# Varying a minibinder against a Streptosporangiales histidine kinase

The target was a histidine kinase from Streptosporangiales, possibly a single domain of it.

Target sequence: MLDQLHVFDGRDLGRTLREHLTAWSGRTGVGLEIWALPTRDVPAARAKAVYAIIAEAVANVEAHSGARTVSVAVTSGDTALSFTVRDDGRGFAPEHRTGGRGLARMKAHAAALGGDLRVGTAPGRGTTISGVVPLR

Starting minibinder sequence: MEKKITVNGKEYTFEELLEKMLDSSDEEAEELIKELFKSNPKAVKALSAALFFFEELKDQKAARREFYKGLIEKYLEAVQ

The predicted pose of the binder on its target:
């Protein structure tokens, strides 16, 4: 049975993220800085949600930011996965989201598992997407 | 052979520095990050990002171990 999850089965989130991000960086030419990746096993549903959020976030960087560098941290605490994607692109006003659907999808992924996601942007200084997904 | 890291004139192993940072208050840890990344010209470019992620993650105590490990590793990679 094939579905949208056959690319990532939820195991070894840290390695899968490194592979995805490294390939993405090589294809796009956007610089990549990884500051933390999870070293613990996490439940597959949580891992899949965070992977989907990170993949969407860097796709938004590619499509919209003009960034030269993206920085990523994903950590597994006692109660939650936390993630941050920061770029050095042009940024935007929060109410002028590009299409709106990418951010809405990412928020929905977090919210479906009881988590949260927020966007911070500085004028002319890029965009930060950060949030949490509970491990329960 | 063992990776040694000098901060404020003191020498630490990887594990010693990690435990020092975990034992530190937020203010002490921030100062250690500044001292570490400023100590070598090859590392200073990463200081702004290190402080940004420290601020982002400091309220998540359980995540600090993964972050501090990554931070020390990034310093060591930068200085060879």
């Amino acid at each position: 049975m094939l579905d949208q999850l056959h690319v990532f089965d939820g195991r070894d989130l840290g390695r899968t993220l490194r592979e995805h991000l490294t390939a993405w960086s090589g294809r796009t030419g956007v610089g990549l800085e990884i500051w933390a990746l999870p070293t613990r096993d996490v439940p597959a549903a949580r891992a899949k949600a965070v992977y989907a959020i990170i993949a969407e976030a860097v796709a938004n960087v590619e499509a919209h930011s003009g960034a030269r560098t993206v920085s990523v941290a994903v950590t597994s605490g006692d109660t939650a996965l936390s993630f941050t994607v920061r770029d050095d692109g042009r940024g935007f006003a929060p109410e002028h989201r590009t299409g709106g659907r990418g951010l809405a999808r990412m928020k929905a992924h977090a919210a479906a598992l009881g988590g949260d996601l927020r966007v911070g942007t500085a004028p002319g200084r890029g965009t930060t997407i950060s949030g949490v997904v509970p491990l329960r | 052979m063992e990776k040694k890291i000098t901060v404020n004139g003191k020498e630490y192993t990887f594990e010693e520095l990690l435990e020092k940072m975990l034992d530190s208050s937020d203010e002490e840890a921030e100062e250690l990050i500044k001292e570490l990344f400023k100590s070598n010209p090859k590392a200073v470019k990463a200081l702004s990002a290190a402080l940004f992620f420290f601020e982002e993650l400091k309220d998540q105590k359980a995540a600090r171990r993964e972050f501090y490990k990554g931070l020390i590793e990034k310093y060591l990679e930068a200085v060879q």

All structures and effects on binding below are a prediction model's presumably sensible estimates, and none was measured.

## Step 1: Lys74 to Arg

Changing Lys74 to Arg, in helix 4 of the binder, was predicted to strengthen binding, and the variant became the incumbent, the best design so far. Lysine had rested against the target's Trp35. Arginine kept that contact, reached target Glu33 and formed a hydrogen bond to the backbone of target Ile34.

Its broad guanidinium group probably suited this strand because it can lie along side chains while donating hydrogen bonds. Elsewhere, binder Leu71 met Trp35, and binder Gln60 lost its hydrogen bond to target Ser82.

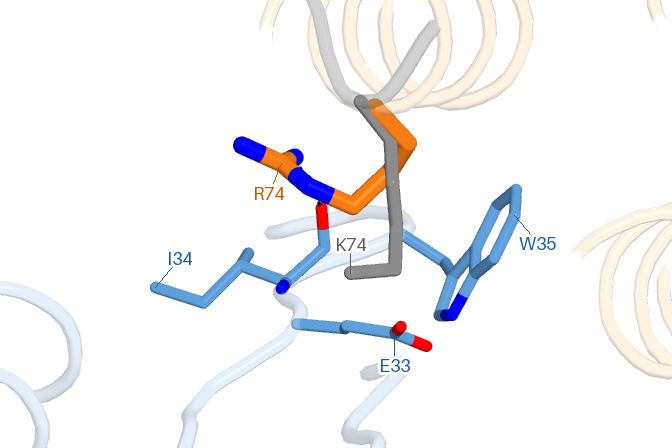
Lys74 to Arg, with the old binder laid onto the new pose, the old side chain in gray, the new one in orange, and target Glu33, Ile34 and Trp35 in blue. Throughout, dashed lines are the polar contacts of just the one model drawn; the discussion ignores those that don't recur across predictions.

## Step 2: Phe53 to Leu

Mutating Phe53 to Leu in binder helix 3 was predicted to weaken binding, so the incumbent stayed. The phenyl ring had spanned the target's Trp35, Ser71, Ala73 and Thr84, whereas leucine reached only Trp35 and Thr84. Binder Phe52 also lost touch with Thr84, although Gln60 regained its bond to target Ser82. A smaller, branched side chain seemed to cover these strands less well than a flat ring.

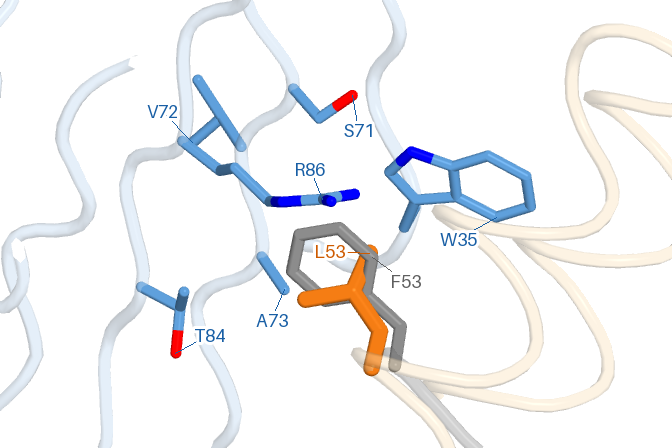
Phe53 to Leu beside target Trp35, Ser71, Ala73 and Thr84.

## Step 3: Ala46 to Tyr

With Ala46 changed to Tyr in helix 3, the design was expected to be a much stronger binder, and it became the incumbent. Alanine had only grazed the target's Trp35, while tyrosine lay against both Trp35 and Glu33. The ring probably buried surface that a methyl group could not reach.

In addition, binder Gln60 bonded to target Ser82 and binder Ala62 met target Asp78, while binder Leu71 left Trp35.

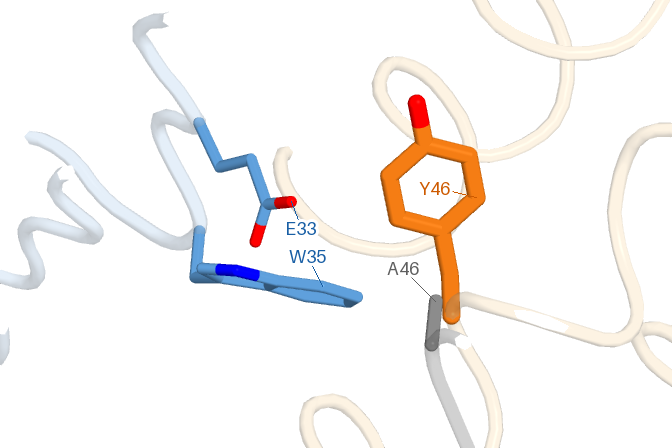
Ala46 to Tyr beside target Glu33 and Trp35.

## Step 4: Ala62 to Thr

The mutation of Ala62 to Thr, in the binder loop between helices 3 and 4, left predicted binding about the same and was not kept. Like alanine, threonine touched the target's Gly77 and Asp78. It added a hydrogen bond to the Asp78 backbone, and its own backbone bonded to target Arg40. Binder Glu56 also gained a salt bridge with target Arg118. These additions brought no clear benefit, perhaps because polar bonds at an exposed edge largely replace bonds to water.

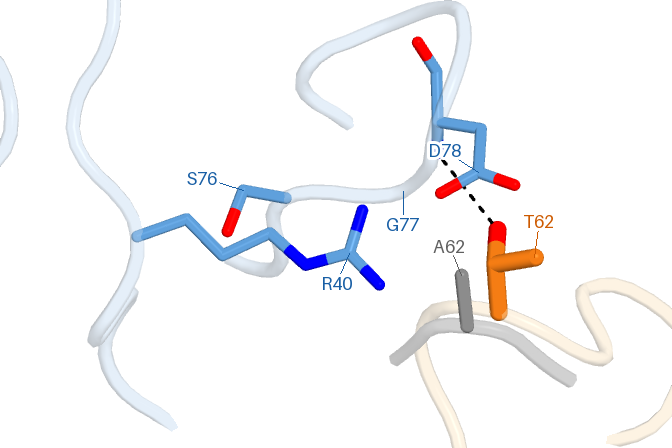
Ala62 to Thr near target Arg40, Gly77 and Asp78.

## Step 5: Glu66 to Tyr

Changing Glu66 to Tyr in binder helix 4 was strongly disfavored by the calculation and was dropped. Glutamate had sat against the target's Pro38 and Thr39, hydrogen bonding to both the backbones and the side chains of target Thr39 and Ser76. The tyrosine variant could not be placed reliably, so its contacts were unknown. A bulky phenol was presumably a poor substitute for a carboxylate that accepted hydrogen bonds from several directions.

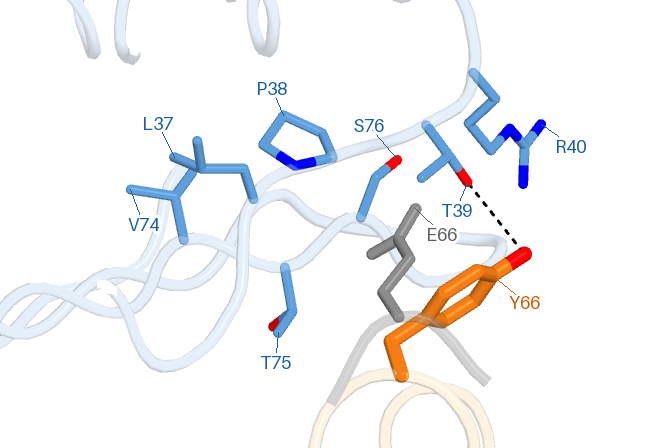
Glu66 to Tyr near target Pro38, Thr39 and Ser76.

## Step 6: Ala49 to Ile

The design carrying Ala49 to Ile in helix 3 was predicted to bind worse and was set aside. Isoleucine preserved alanine's contact with the target's Trp35 and extended to target Arg86. No lost contact explained the result, but a hydrocarbon group may have shielded the charged arginine from water without offering it a partner.

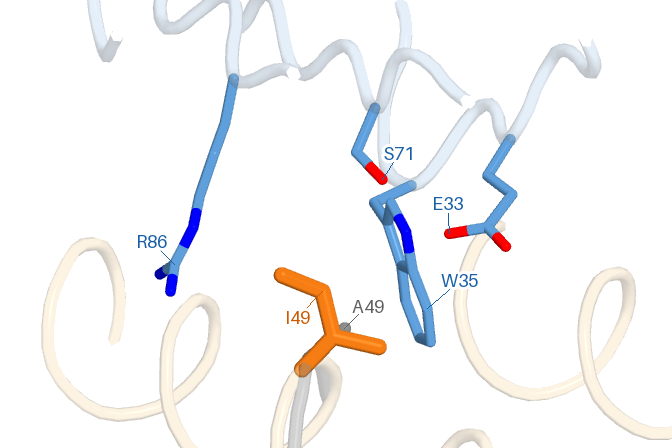
Ala49 to Ile among target Glu33, Trp35, Ser71 and Arg86.

## Step 7: Glu66 to Thr

The modelled interaction got much weaker when binder Glu66 was changed to Thr, and glutamate stayed. Threonine only brushed the target's Trp35, Ala36, Leu37 and Thr39, and the hydrogen bonds to target Thr39 and Ser76 disappeared. Binder Gln60 and Ala62 also lost their respective contacts with target Ser82 and Asp78. Polarity alone seemed insufficient here, since threonine has neither the reach nor the charge of an acidic side chain.

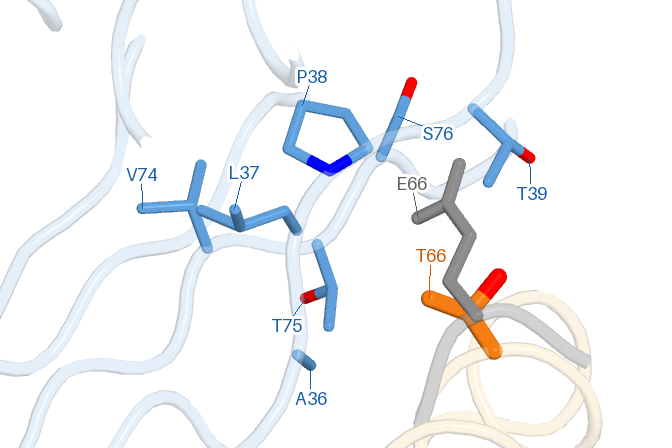
Glu66 to Thr near target Ala36, Leu37, Thr39 and Ser76.

## Step 8: Phe53 to Leu, alongside Tyr46

Phe53 to Leu, now made in a binder containing Tyr46, was predicted to weaken binding greatly and was not adopted. Leucine touched the target's Trp35, Ala73 and Thr84 but missed Ser71, while binder Glu56 gained a salt bridge with target Arg118. This modest change in contacts did not account for the size of the penalty, although its direction agreed with step 2.

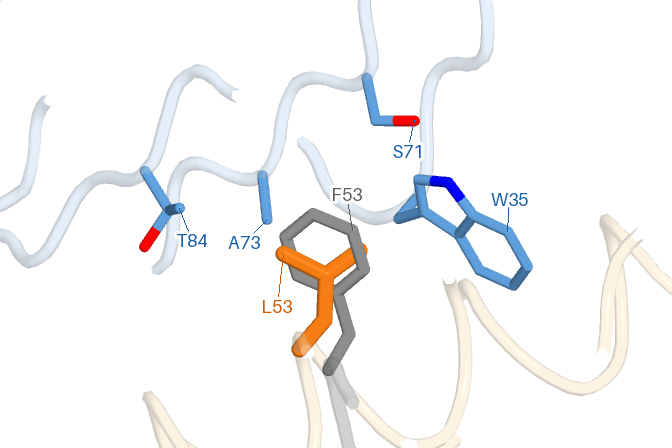
Phe53 to Leu with target Trp35, Ser71, Ala73 and Thr84.

## Step 9: Ala49 to Glu

Changing binder Ala49 to Glu was favored by the calculation, and Glu49 joined Tyr46 and Arg74 in the incumbent. Where alanine had touched only the target's Trp35, glutamate also hydrogen bonded to target Ser71 and formed a salt bridge with target Arg86.

These gains apparently outweighed the nearby like charge of target Glu33. Isoleucine had also reached Arg86, so the comparison suggested that complementing the arginine mattered more than filling the space beside it.

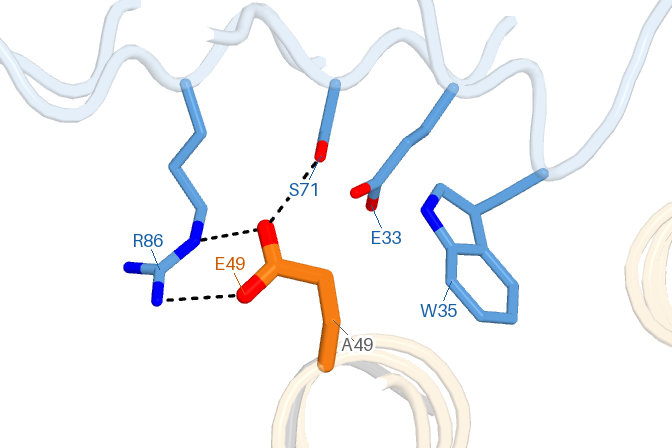
Ala49 to Glu among target Glu33, Trp35, Ser71 and Arg86.

## Step 10: Glu49 to Leu, Arg74 to Lys and Glu77 to Tyr

A variant combining Glu49 to Leu, Arg74 to Lys and Glu77 to Tyr was expected to be a much weaker binder, and none of these mutations was kept. Leu49 touched the target's Trp35 but gave up the bonds to Ser71 and Arg86. Lys74 lay against target Glu33 and Trp35, as arginine had. In helix 4, Glu77 had skimmed target Arg18, whereas Tyr77 found no lasting partner.

Binder Phe37 also left Trp35 and binder Glu73 lost a salt bridge with Arg18, while Phe52 gained contact with target Thr84. Losing the carboxylate at position 49 was a plausible cause, but its share could not be separated.

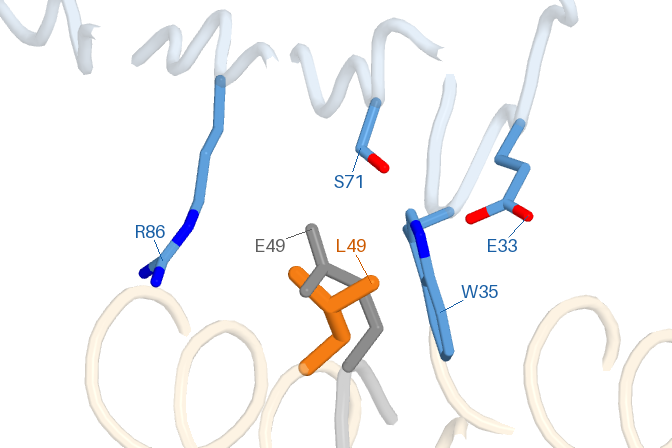
Glu49 to Leu among target Glu33, Trp35, Ser71 and Arg86.

## Step 11: Phe53 to Trp

With Phe53 changed to Trp, the binder was predicted to bind worse, and the incumbent stood. Both rings contacted the target's Trp35, Ser71, Ala73, Thr84 and Arg86, but binder Glu49 no longer nestled against Ser71. The larger indole may have crowded its neighbor. Together with the leucine variants, this pointed to a site that fitted phenylalanine's size and shape.

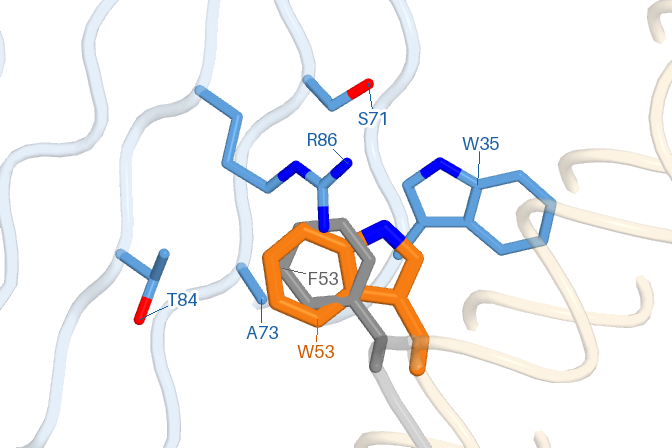
Phe53 to Trp beside target Trp35, Ser71, Ala73, Thr84 and Arg86.

## Step 12: Glu56 to Asp

Mutating Glu56 to Asp in binder helix 3 made the modelled interaction much weaker, so glutamate was retained. It had touched and hydrogen bonded to the target's Thr84. The aspartate variant's placement was too uncertain to assign contacts. Because the charge was unchanged, the loss of a methylene group's reach was a reasonable suspect.

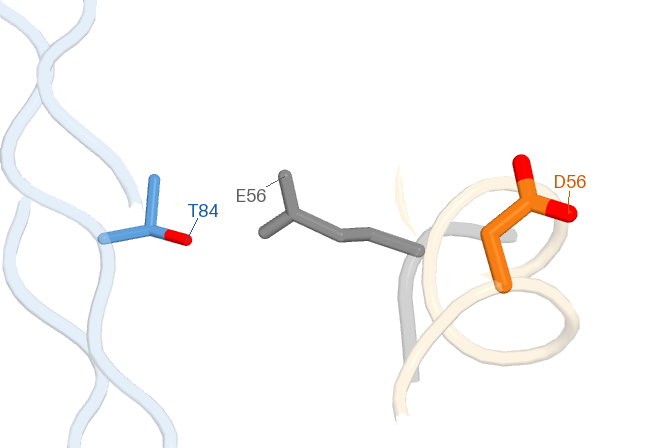
Glu56 to Asp near target Thr84, with the variant laid onto the earlier design's pose.

## Step 13: Gly70 to Ala

Gly70 to Ala, in binder helix 4, was strongly disfavored by the calculation and was discarded. Glycine had made only glancing contact with the target's Ile34 and Trp35, while alanine pressed on Trp35. Binder Glu66 lost its contact with target Pro38 and its bond to the Ser76 backbone, and binder Glu49 eased away from target Ser71, although Phe52 met target Thr84. The added methyl group may have acted as a wedge where the helix approached the target closely.

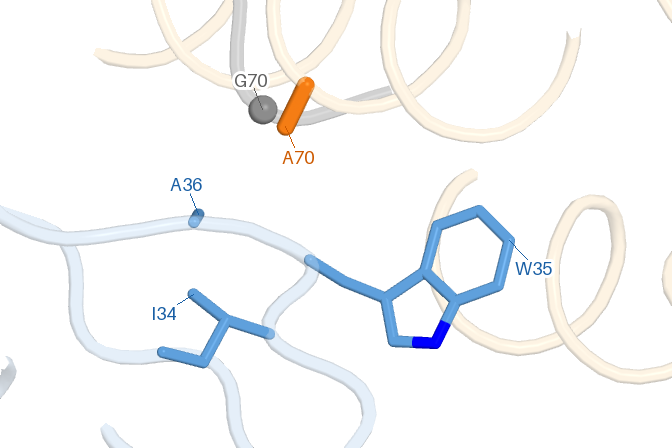
Gly70 to Ala opposite target Ile34, Trp35 and Ala36.

## Step 14: Glu66 to Ala, Phe67 to Leu and Arg74 to Asn

Together, Glu66 to Ala, Phe67 to Leu and Arg74 to Asn in binder helix 4 were predicted to weaken binding greatly, leaving the incumbent unchanged. Ala66 lacked the hydrogen bonds to the target's Thr39 and Ser76. Leu67, like phenylalanine before it, only skimmed target Trp35 and Ala36. Asn74 lost target Glu33 but kept Trp35 and bonded to the Ile34 backbone, and binder Leu71 also met Trp35. The result was consistent with earlier losses of the carboxylate at position 66, though the other mutations may have contributed.

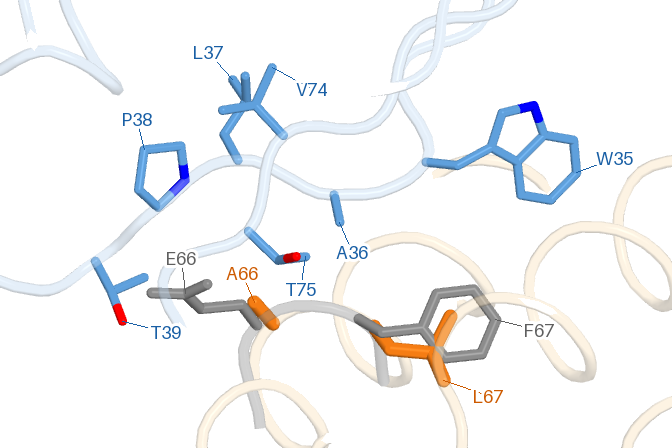
Glu66 to Ala and Phe67 to Leu near target Trp35, Ala36, Leu37 and Thr39.

## Step 15: Ala63 to Asp, Glu66 to Asp and Arg74 to Lys

The design combining Ala63 to Asp, Glu66 to Asp and Arg74 to Lys was predicted to bind better and became the incumbent. In the binder loop, position 63 traded the target's Thr75 for Gly77. Asp66 lost the bond to the target's Ser76 side chain but kept those to Thr39 and the Ser76 backbone, settling against Leu37, Pro38 and Thr75. Lys74 stayed on target Trp35 and formed a salt bridge with Glu33.

Binder Glu49 gained a hydrogen bond to Trp35 and escaped the like charge of Glu33, while fitting less closely against target Ser71. Binder Phe52 and Glu56 engaged target Thr128 and Arg118 respectively, and binder Leu57 left Thr75. No single mutation could take the credit, but a shorter acid at position 66 was tolerated in this company.

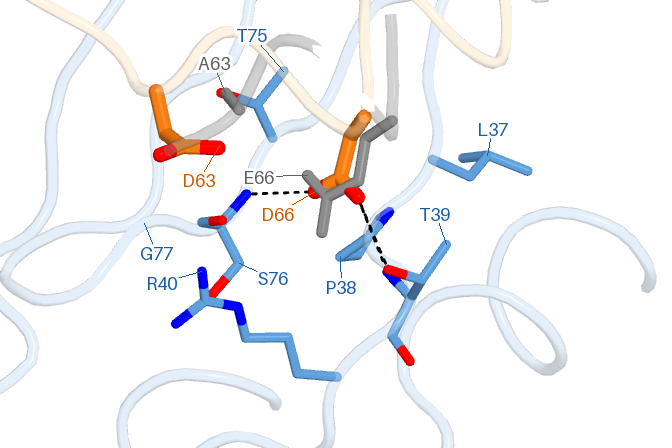
Glu66 to Asp and Ala63 to Asp near target Pro38, Thr39, Thr75, Ser76 and Gly77.

## Step 16: Asp59 to Glu

Changing Asp59 to Glu in binder helix 3 made no appreciable difference to predicted binding, and the incumbent remained. Aspartate had scarcely reached the target's Arg118, whereas glutamate formed a salt bridge with it. Binder Glu56 already paired with that arginine, so another acid may have had little to add.

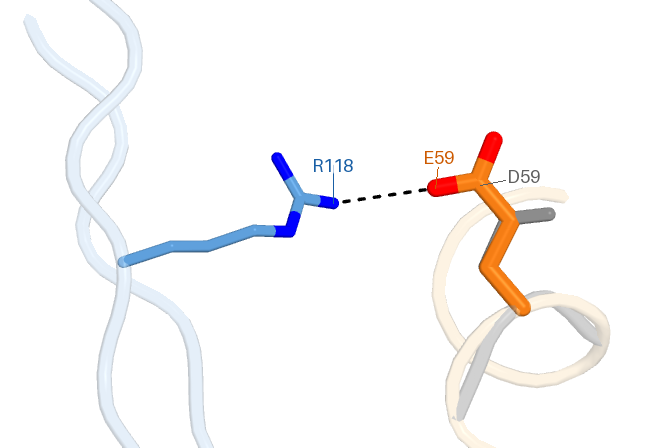
Asp59 to Glu beside target Arg118.

## What this target wants from a binder

The best design overall came from step 15 and was expected to be a much stronger binder than the start, with a confidently predicted interface. It carried Ala46 to Tyr, Ala49 to Glu, Ala63 to Asp and Glu66 to Asp, with position 74 back at lysine.

Final sequence: MEKKITVNGKEYTFEELLEKMLDSSDEEAEELIKELFKSNPKAVKYLSEALFFFEELKDQKADRRDFYKGLIEKYLEAVQ

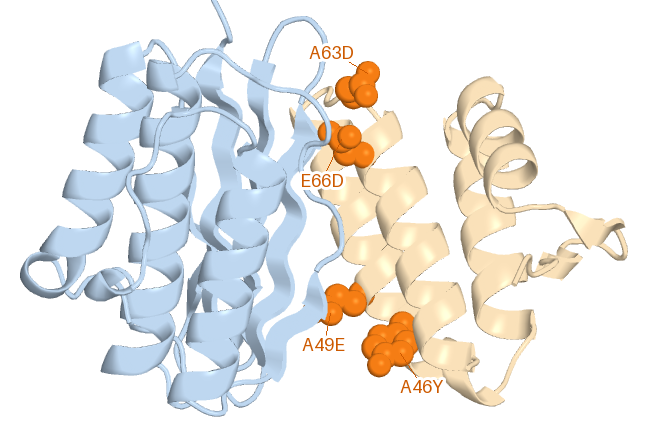
The whole final complex, with the target in pale blue, the binder in pale orange and the side chains that differ from the start as orange spheres.

The predictions favored surrounding the target's Trp35, here with binder Phe37, Tyr46, Glu49, Ala50, Phe53, Phe67 and Lys74. They preferred tyrosine to alanine at position 46, phenylalanine to leucine or tryptophan at 53, and glycine to alanine at nearby 70. A long, positive side chain suited position 74 beside target Glu33: arginine was favored in isolation, although lysine served in the best combination.

Around that core, the predictions favored well-placed binder carboxylates: Glu49 facing target Ser71 and Arg86, Glu56 reaching target Arg118 and Ser130, and an acid at 66 bonding to target Thr39 and Ser76. Binder Gln60, never varied, added hydrogen bonds to target Thr84 and the backbones of Phe83 and Gly131.

They disfavored bulky aliphatic residues at 49, a shorter acid at 56 and uncharged replacements at 66, while extra polar contacts from positions 59 and 62 brought no predicted gain.